The starting design is a 67-residue minibinder that lays its third strand alongside a strand of the target, an acyl-CoA thioesterase from Lujinxingiaceae, and rests its first helix on the same stretch. All structures and binding effects described here are predictions, and none has been measured.

Target sequence: MNKNSPFQIEITVRGYELDAFNHVNHAVYLQYFEHARWMAFKELGLDALSEAGLAFVVRRAAVDYFEPARLFDELYVRLWIERAGTTSLTFGQDLVRKNDQQVLALAEIVAVCIGANGRPHPLPQQWKQAS

Starting binder sequence: MRFEELDAPEWMLKAARRILRRHPSDDPGARAVVRRARNDASLEMYDLYVAYPDGRERRVGVVFRFN

Structure prediction before any mutation:
């Protein structure tokens, strides 16, 4: 998957996600991004990672905040692979409001494949070809 | 903004500069501000702002890593 053909999910903003100013908390944006990665993991058939004792963990991220999300906004959370290394994937993600197509946030997220011993492990082959 | 004086990894400085360039301001007195958001040995986190002469600040991004 790439930016021209991203994986995506839809989320409708919920009341408990708002701060005192009726904007979605920026920490919740990270949760939306994480949920999209979990859904991609499930849908793209990465069950073998879990059964092999492998996991992805976020090592670092950079997030650009453009506009607030508000109650009942319908959002696309999009996900693509920017780069694949030996043990790491760099995800691109954004958050887009459905009704006006406004990009609300943009993220670059580096995740590392971790083995059962807690150390970096080579990416499964299917991820090396996804970039 | 003087990023080279921050005690931060080069990739964090590069990411912060890239984000801040996407938030230009028409106000000639506006400046970029980088603040350490966490003081936790396991997590380095910096919030990124555009600050205005009247004292307002707009948060425009975040960069972080787990150690």
């Amino acid at each position: 998957m790439n930016k021209n053909s991203p994986f995506q999910i839809e989320i409708t903003v919920r009341g408990y996600e708002l701060d005192a100013f009726n904007h979605v908390n920026h920490a919740v944006y990270l949760q939306y991004f994480e949920h999209a990665r979990w859904m991609a993991f499930k849908e793209l058939g990465l069950d073998a990672l879990s059964e092999a004792g492998l996991a992805f963990v976020v090592r670092r991220a950079a997030v650009d905040y453009f506009e607030p999300a508000r109650l009942f906004d319908e959002l696309y959370v999009r996900l693509w692979i920017e780069r694949a290394g030996t043990t790491s994937l760099t995800f691109g993600q954004d958050l887009v409001r459905k009704n006006d197509q406004q990009v609300l946030a943009l993220a670059e997220i580096v995740a590392v494949c971790i083995g059962a011993n807690g150390r970096p492990h080579p990416l499964p082959q299917q991820w090396k070809q996804a970039s | 903004m003087r990023f080279e004086e921050l005690d931060a990894p080069e990739w964090m400085l590069k990411a912060a500069r890239r984000i801040l360039r996407r938030h230009p301001s028409d106000d000639p007195g506006a400046r970029a501000v980088v603040r350490r958001a966490r003081n936790d040995a396991s997590l380095e986190m910096y919030d990124l702002y555009v600050a205005y002469p009247d004292g307002r600040e707009r948060r425009v991004g975040v960069v972080f890593r787990f150690n």

Binder V60, V62, F64 and F66 form backbone hydrogen bonds with target Y65, V63, A61 and R59, respectively. Binder R59 lies against target H26 and Y65, while binder R65 sits near target R59 and R60. From the helix, W11 touches target R60, I19 covers target A62 and D64, and R18 and R22 form salt bridges with target E108 and D64. Binder H23, in the following loop, also hydrogen bonds to D64. Every replacement below is in the binder, and each mutant is compared with its parent, the best design up to that point.

The predicted effect of R22K with V62A is a large drop in target engagement. No reliable pose emerges, so only the parent's contacts can be read. There, R22 pairs with target D64, and V62 packs against target V63 and Y65. Lysine keeps the charge but lacks arginine's broad hydrogen-bonding head, and alanine offers less nonpolar surface. Either change could be responsible.

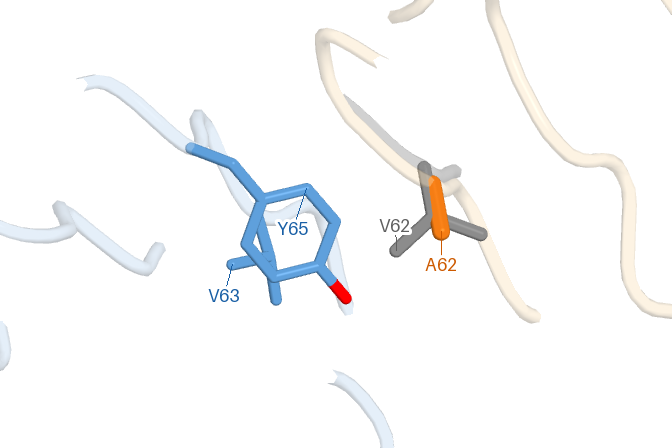
V62A beside target V63 and Y65, with the old side chain in gray, the new one in orange and target residues in blue. Dashes in these pictures mark polar contacts in a single prediction; the discussion ignores those that don't recur across predictions.

The mutant carrying F64W and F66L is predicted to bind about as well as the parent. Tryptophan at 64 gives up target L30, stays on A61 and reaches V58 and R60. Leucine at 66 packs against target R59 instead of V58. Both retain their backbone pairing, which may explain why these nonpolar exchanges are tolerated together. Neither is kept.

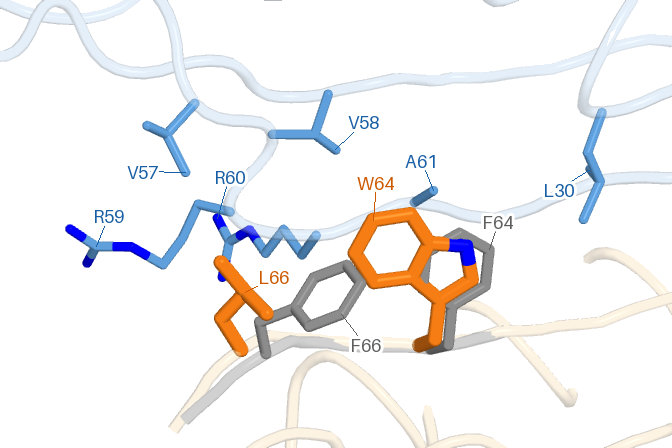
F64W and F66L with target L30, V58, R59, R60 and A61.

The model estimates that I19M with R22E diminishes binding. Methionine keeps the contacts with target A62 and D64 and adds target V63. Glutamate at 22 touches target F66, but the salt bridge to D64 is gone, and placing an acid near that aspartate is a plausible cause of the decline. Elsewhere, binder R59 loses target Y65 and binder F64 loses target L30.

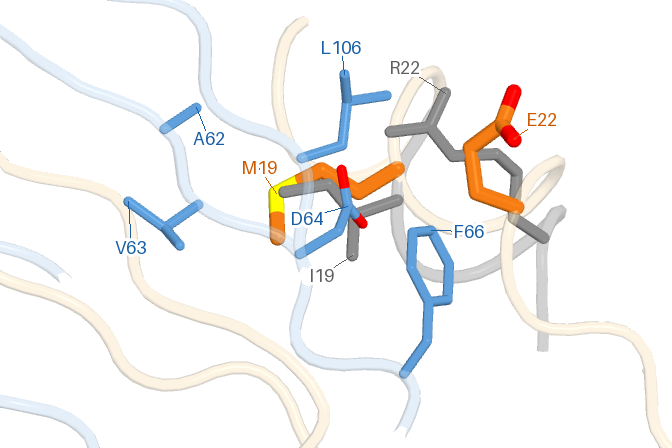
I19M and R22E with target A62, V63, D64, F66 and L106.

I19N with R59K appears to impair predicted binding severely. The mutant cannot be placed on the target with confidence. Asparagine puts a polar amide where isoleucine covered target A62 and D64, and lysine lacks the flat guanidinium group that can help arginine lie against rings such as target H26 and Y65. Their separate costs are unknown.

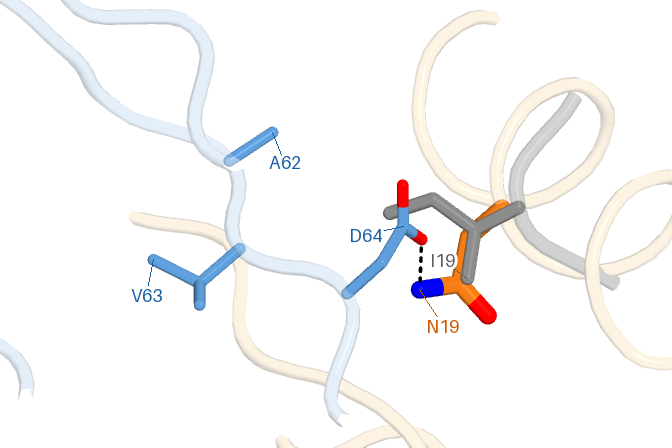
I19N with target A62, V63 and D64.

The binder is next altered by F64R alone, and its predicted grip loosens sharply. The complex no longer has a dependable pose. The parent's phenylalanine packs against target L30 and A61, both nonpolar. Arginine brings a positive charge to that patch, on a stretch of target that already carries R59 and R60, so the charge is probably unwelcome.

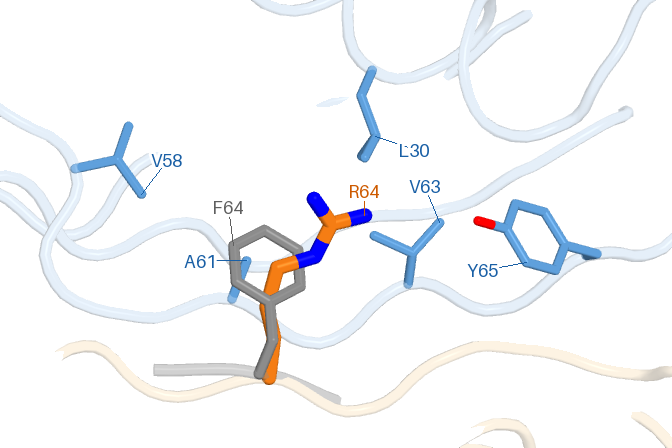
F64R drawn on the parent's pose, with target L30, V58, A61, V63 and Y65.

With W11Y, the binder is expected to hold the target about as firmly as before. Tryptophan rested on target R60, whereas tyrosine makes no consistent contact, and binder I19 picks up target V63. The tryptophan contact therefore seems to contribute little. The starting design remains the parent.

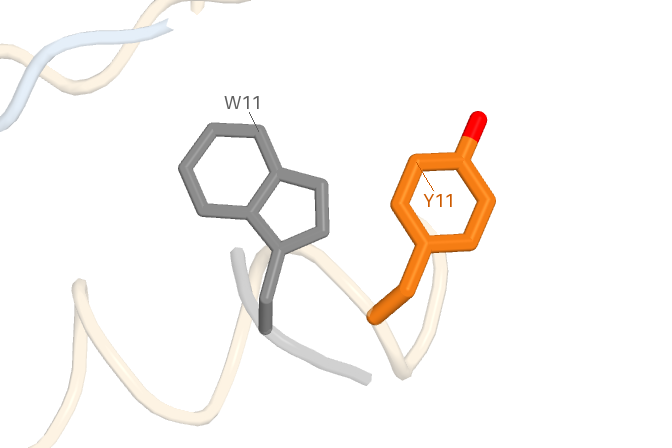
Close-up of W11Y, with no target residue near enough to be drawn.

For I19E with R22L, computed engagement falls far below that of the parent. No trustworthy pose is found. Glutamate replaces a nonpolar contact with a negative charge beside target D64, while leucine removes the positive charge that paired with it. Both changes seem poorly suited to an acidic partner.

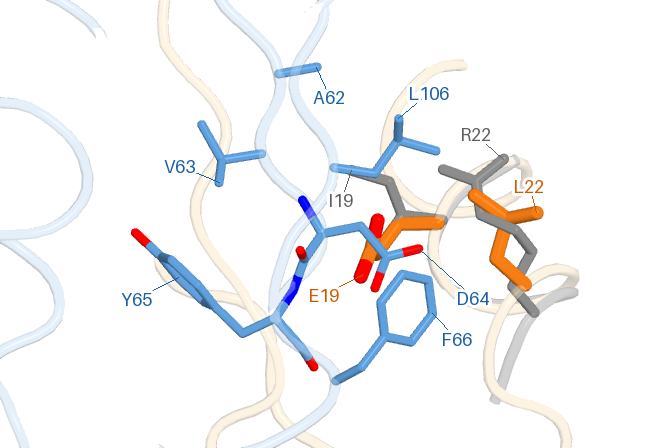
I19E and R22L drawn on the parent's pose, with target A62, D64, F66 and L106.

The mutant combining A15S and G61L is predicted to bind much more loosely. Its placement is uncertain. In the parent, A15 only grazes target A62, and G61 makes glancing contact with target V63, D64 and Y65. These small residues may let the chains approach closely, in which case leucine would crowd the paired strands, although the polar serine could also contribute.

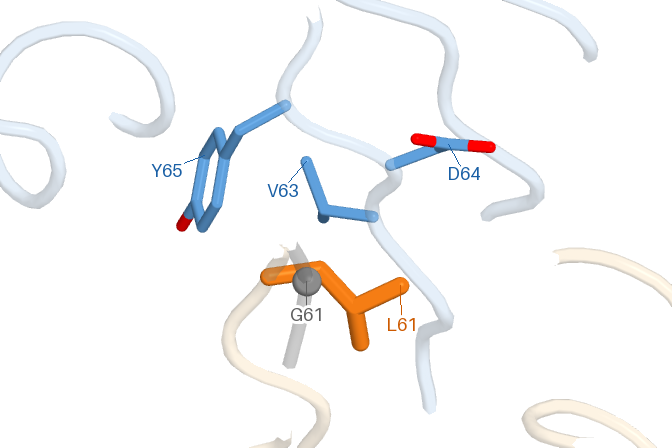
G61L drawn on the parent's pose, with target V63, D64 and Y65.

By the model's estimate, I19L with R65L greatly weakens binding. The mutant has no well-defined pose. Leucine at 19 is as nonpolar as isoleucine but branches differently, which could alter the fit over target A62 and D64. Leucine at 65 replaces an arginine that packed on target R60 while sitting near the like charge of target R59. These contacts do not readily explain so large a loss.

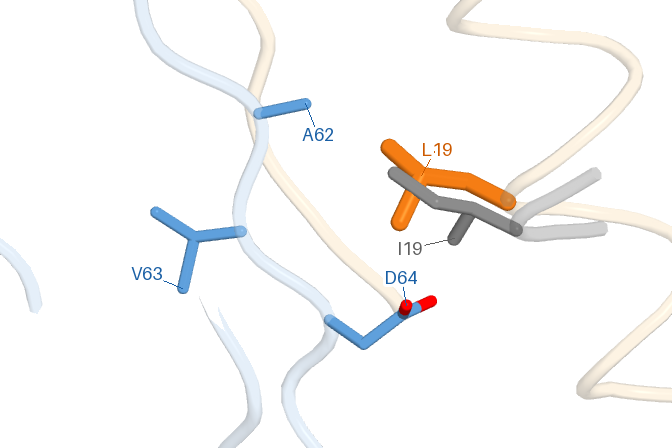
I19L with target A62, V63 and D64.

W11Y together with R59Y appears to reduce predicted binding drastically. No convincing complex forms. Because W11Y alone makes little difference on this same parent, R59Y is the likelier cause. A rigid tyrosine ring may not fit against target H26 and Y65 as the flexible arginine does.

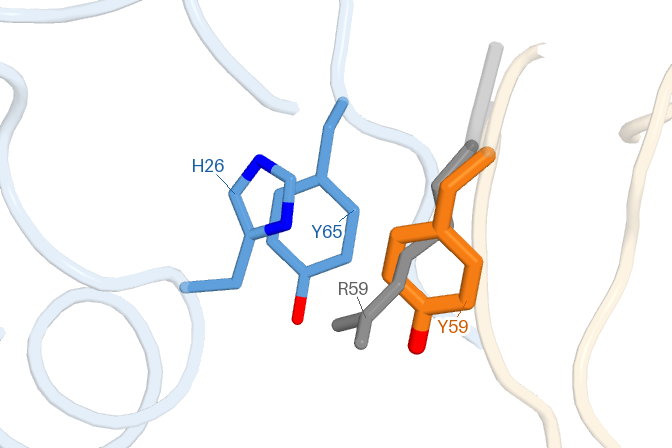
R59Y with target H26 and Y65.

The replacements W11E and M12V tighten the binder's predicted grip. Glutamate at 11 keeps the packing against target R60 and adds a salt bridge to it, while position 12 has no stable target contact as either methionine or valine. Binder F66 gains packing on target R59, and binder R59 loses its packing on target Y65. The new charge pair is the most evident explanation, though an indirect effect of M12V cannot be excluded. This mutant becomes the parent.

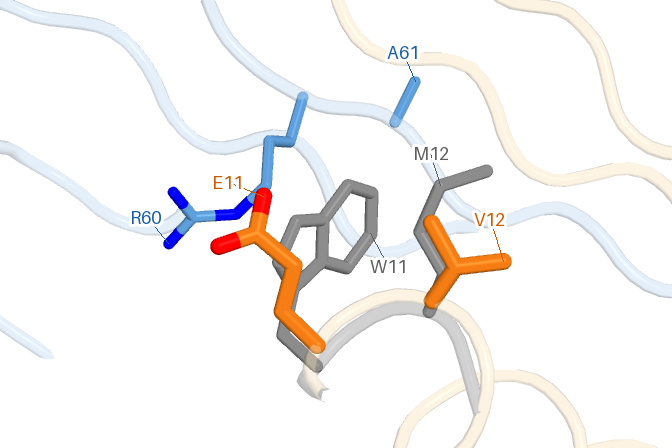
W11E and M12V with target R60 and A61.

With R59L, the binder is expected to hold the target less firmly. The parent's arginine hydrogen bonds to target H26, and leucine can only pack against it. Binder H23 also loses its packing on target D64. Taken with the lysine and tyrosine mutants, this suggests that the position benefits from arginine's particular combination of reach, shape and hydrogen bonding.

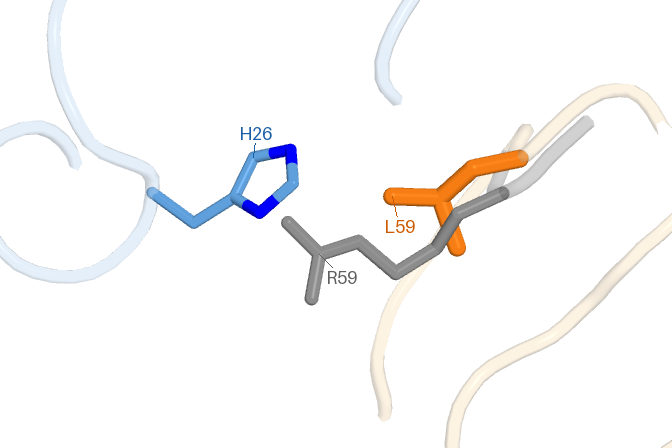
R59L with target H26.

The computed effect of V60I with F64Q is improved engagement. Both positions keep their backbone hydrogen bonds, to target Y65 and A61 respectively. Glutamine gives up the phenylalanine's packing on target L30 and A61, while binder R59 gains packing on target H26. The contacts do not clearly explain the gain, and neither replacement is tested alone. Position 64 evidently need not be aromatic, which points to charge or fit as the difficulty with F64R. Both replacements are carried forward.

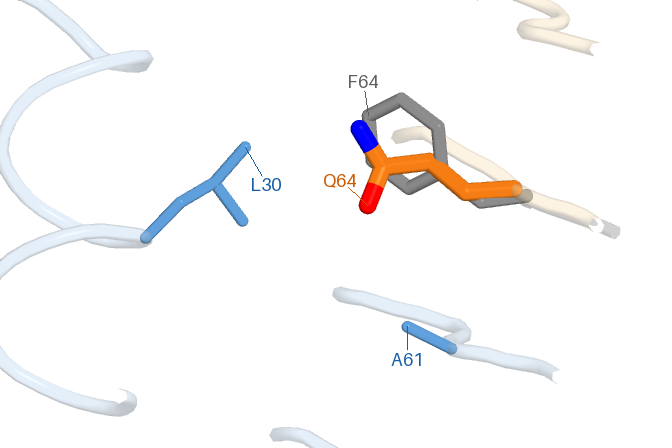
F64Q with target L30 and A61.

The mutant bearing E11K and R22Q is predicted to bind far more loosely than its parent. It finds no reliable position on the target. Lysine at 11 turns the attraction to target R60 into a likely repulsion. Glutamine at 22 removes the charge of an arginine that here pairs with target D64 and packs on target F66 and L106. Each replacement thus takes away a salt bridge.

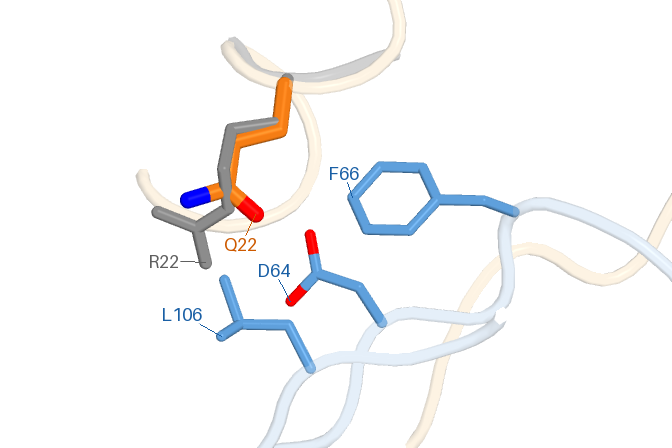
R22Q drawn on the parent's pose, with target D64, F66 and L106.

The model estimates a steep loss of binding for I19W with F66Y. The pose is again unresolved. Tryptophan may be too bulky for the space over target A62 and D64, and tyrosine adds a hydroxyl to a ring that packs against target V58 and R59. The two effects cannot be separated.

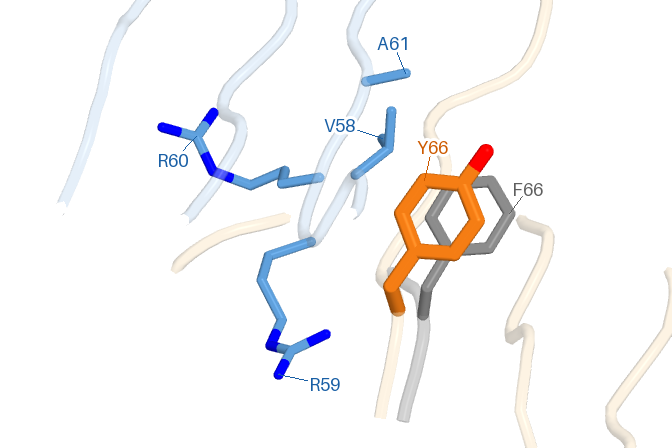
F66Y drawn on the parent's pose, with target V58, R59, R60 and A61.

R65L on its own appears to improve predicted binding. The parent's arginine only brushes target R59, whereas leucine packs against target R60, and binder V63 now does so too. Leucine probably suits the hydrocarbon portion of that target side chain while removing a positive charge from a basic patch. The result casts suspicion on I19L in the earlier pairing with R65L, although the parent has changed since then. The replacement is kept.

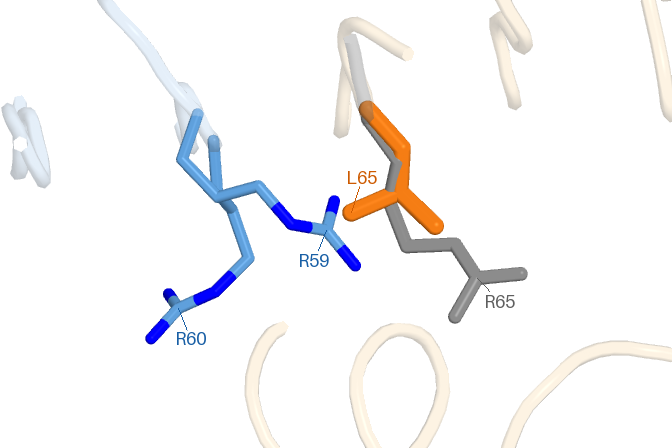
R65L with target R59 and R60.

This last mutant is the best design overall. It carries W11E, M12V, V60I, F64Q and R65L, has a confidently modelled interface, and is predicted to bind far better than the starting design.

Final binder sequence: MRFEELDAPEEVLKAARRILRRHPSDDPGARAVVRRARNDASLEMYDLYVAYPDGRERRIGVVQLFN

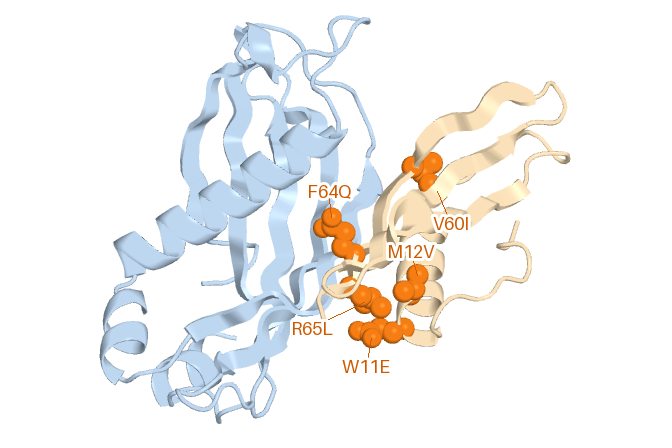
The final complex, with the target in pale blue, the binder in pale orange and the side chains that differ from the start as orange spheres.

The predictions favor a binder that pairs its backbone with target R59, A61, V63 and Y65 through positions 66, 64, 62 and 60, and that matches the charges along this strand. At the basic end, around target R60, they favor glutamate at binder position 11 and nonpolar side chains at 63 and 65. At the acidic end, the best design keeps binder R22 and H23 on target D64, and binder R18 paired with target E108. Arginine is preferred at binder position 59, against target H26 and Y65. Position 64 accepts an aromatic residue or neutral glutamine, and position 66 works with phenylalanine or, alongside F64W, leucine.

The predictions argue against arginine at binder positions 64 and 65, and probably against lysine at 11 or an acid facing target D64. Binder I19, R22 and V62 and the small A15 and G61 are best retained, since every mutant that alters them is predicted to bind worse, though each was changed only alongside another replacement.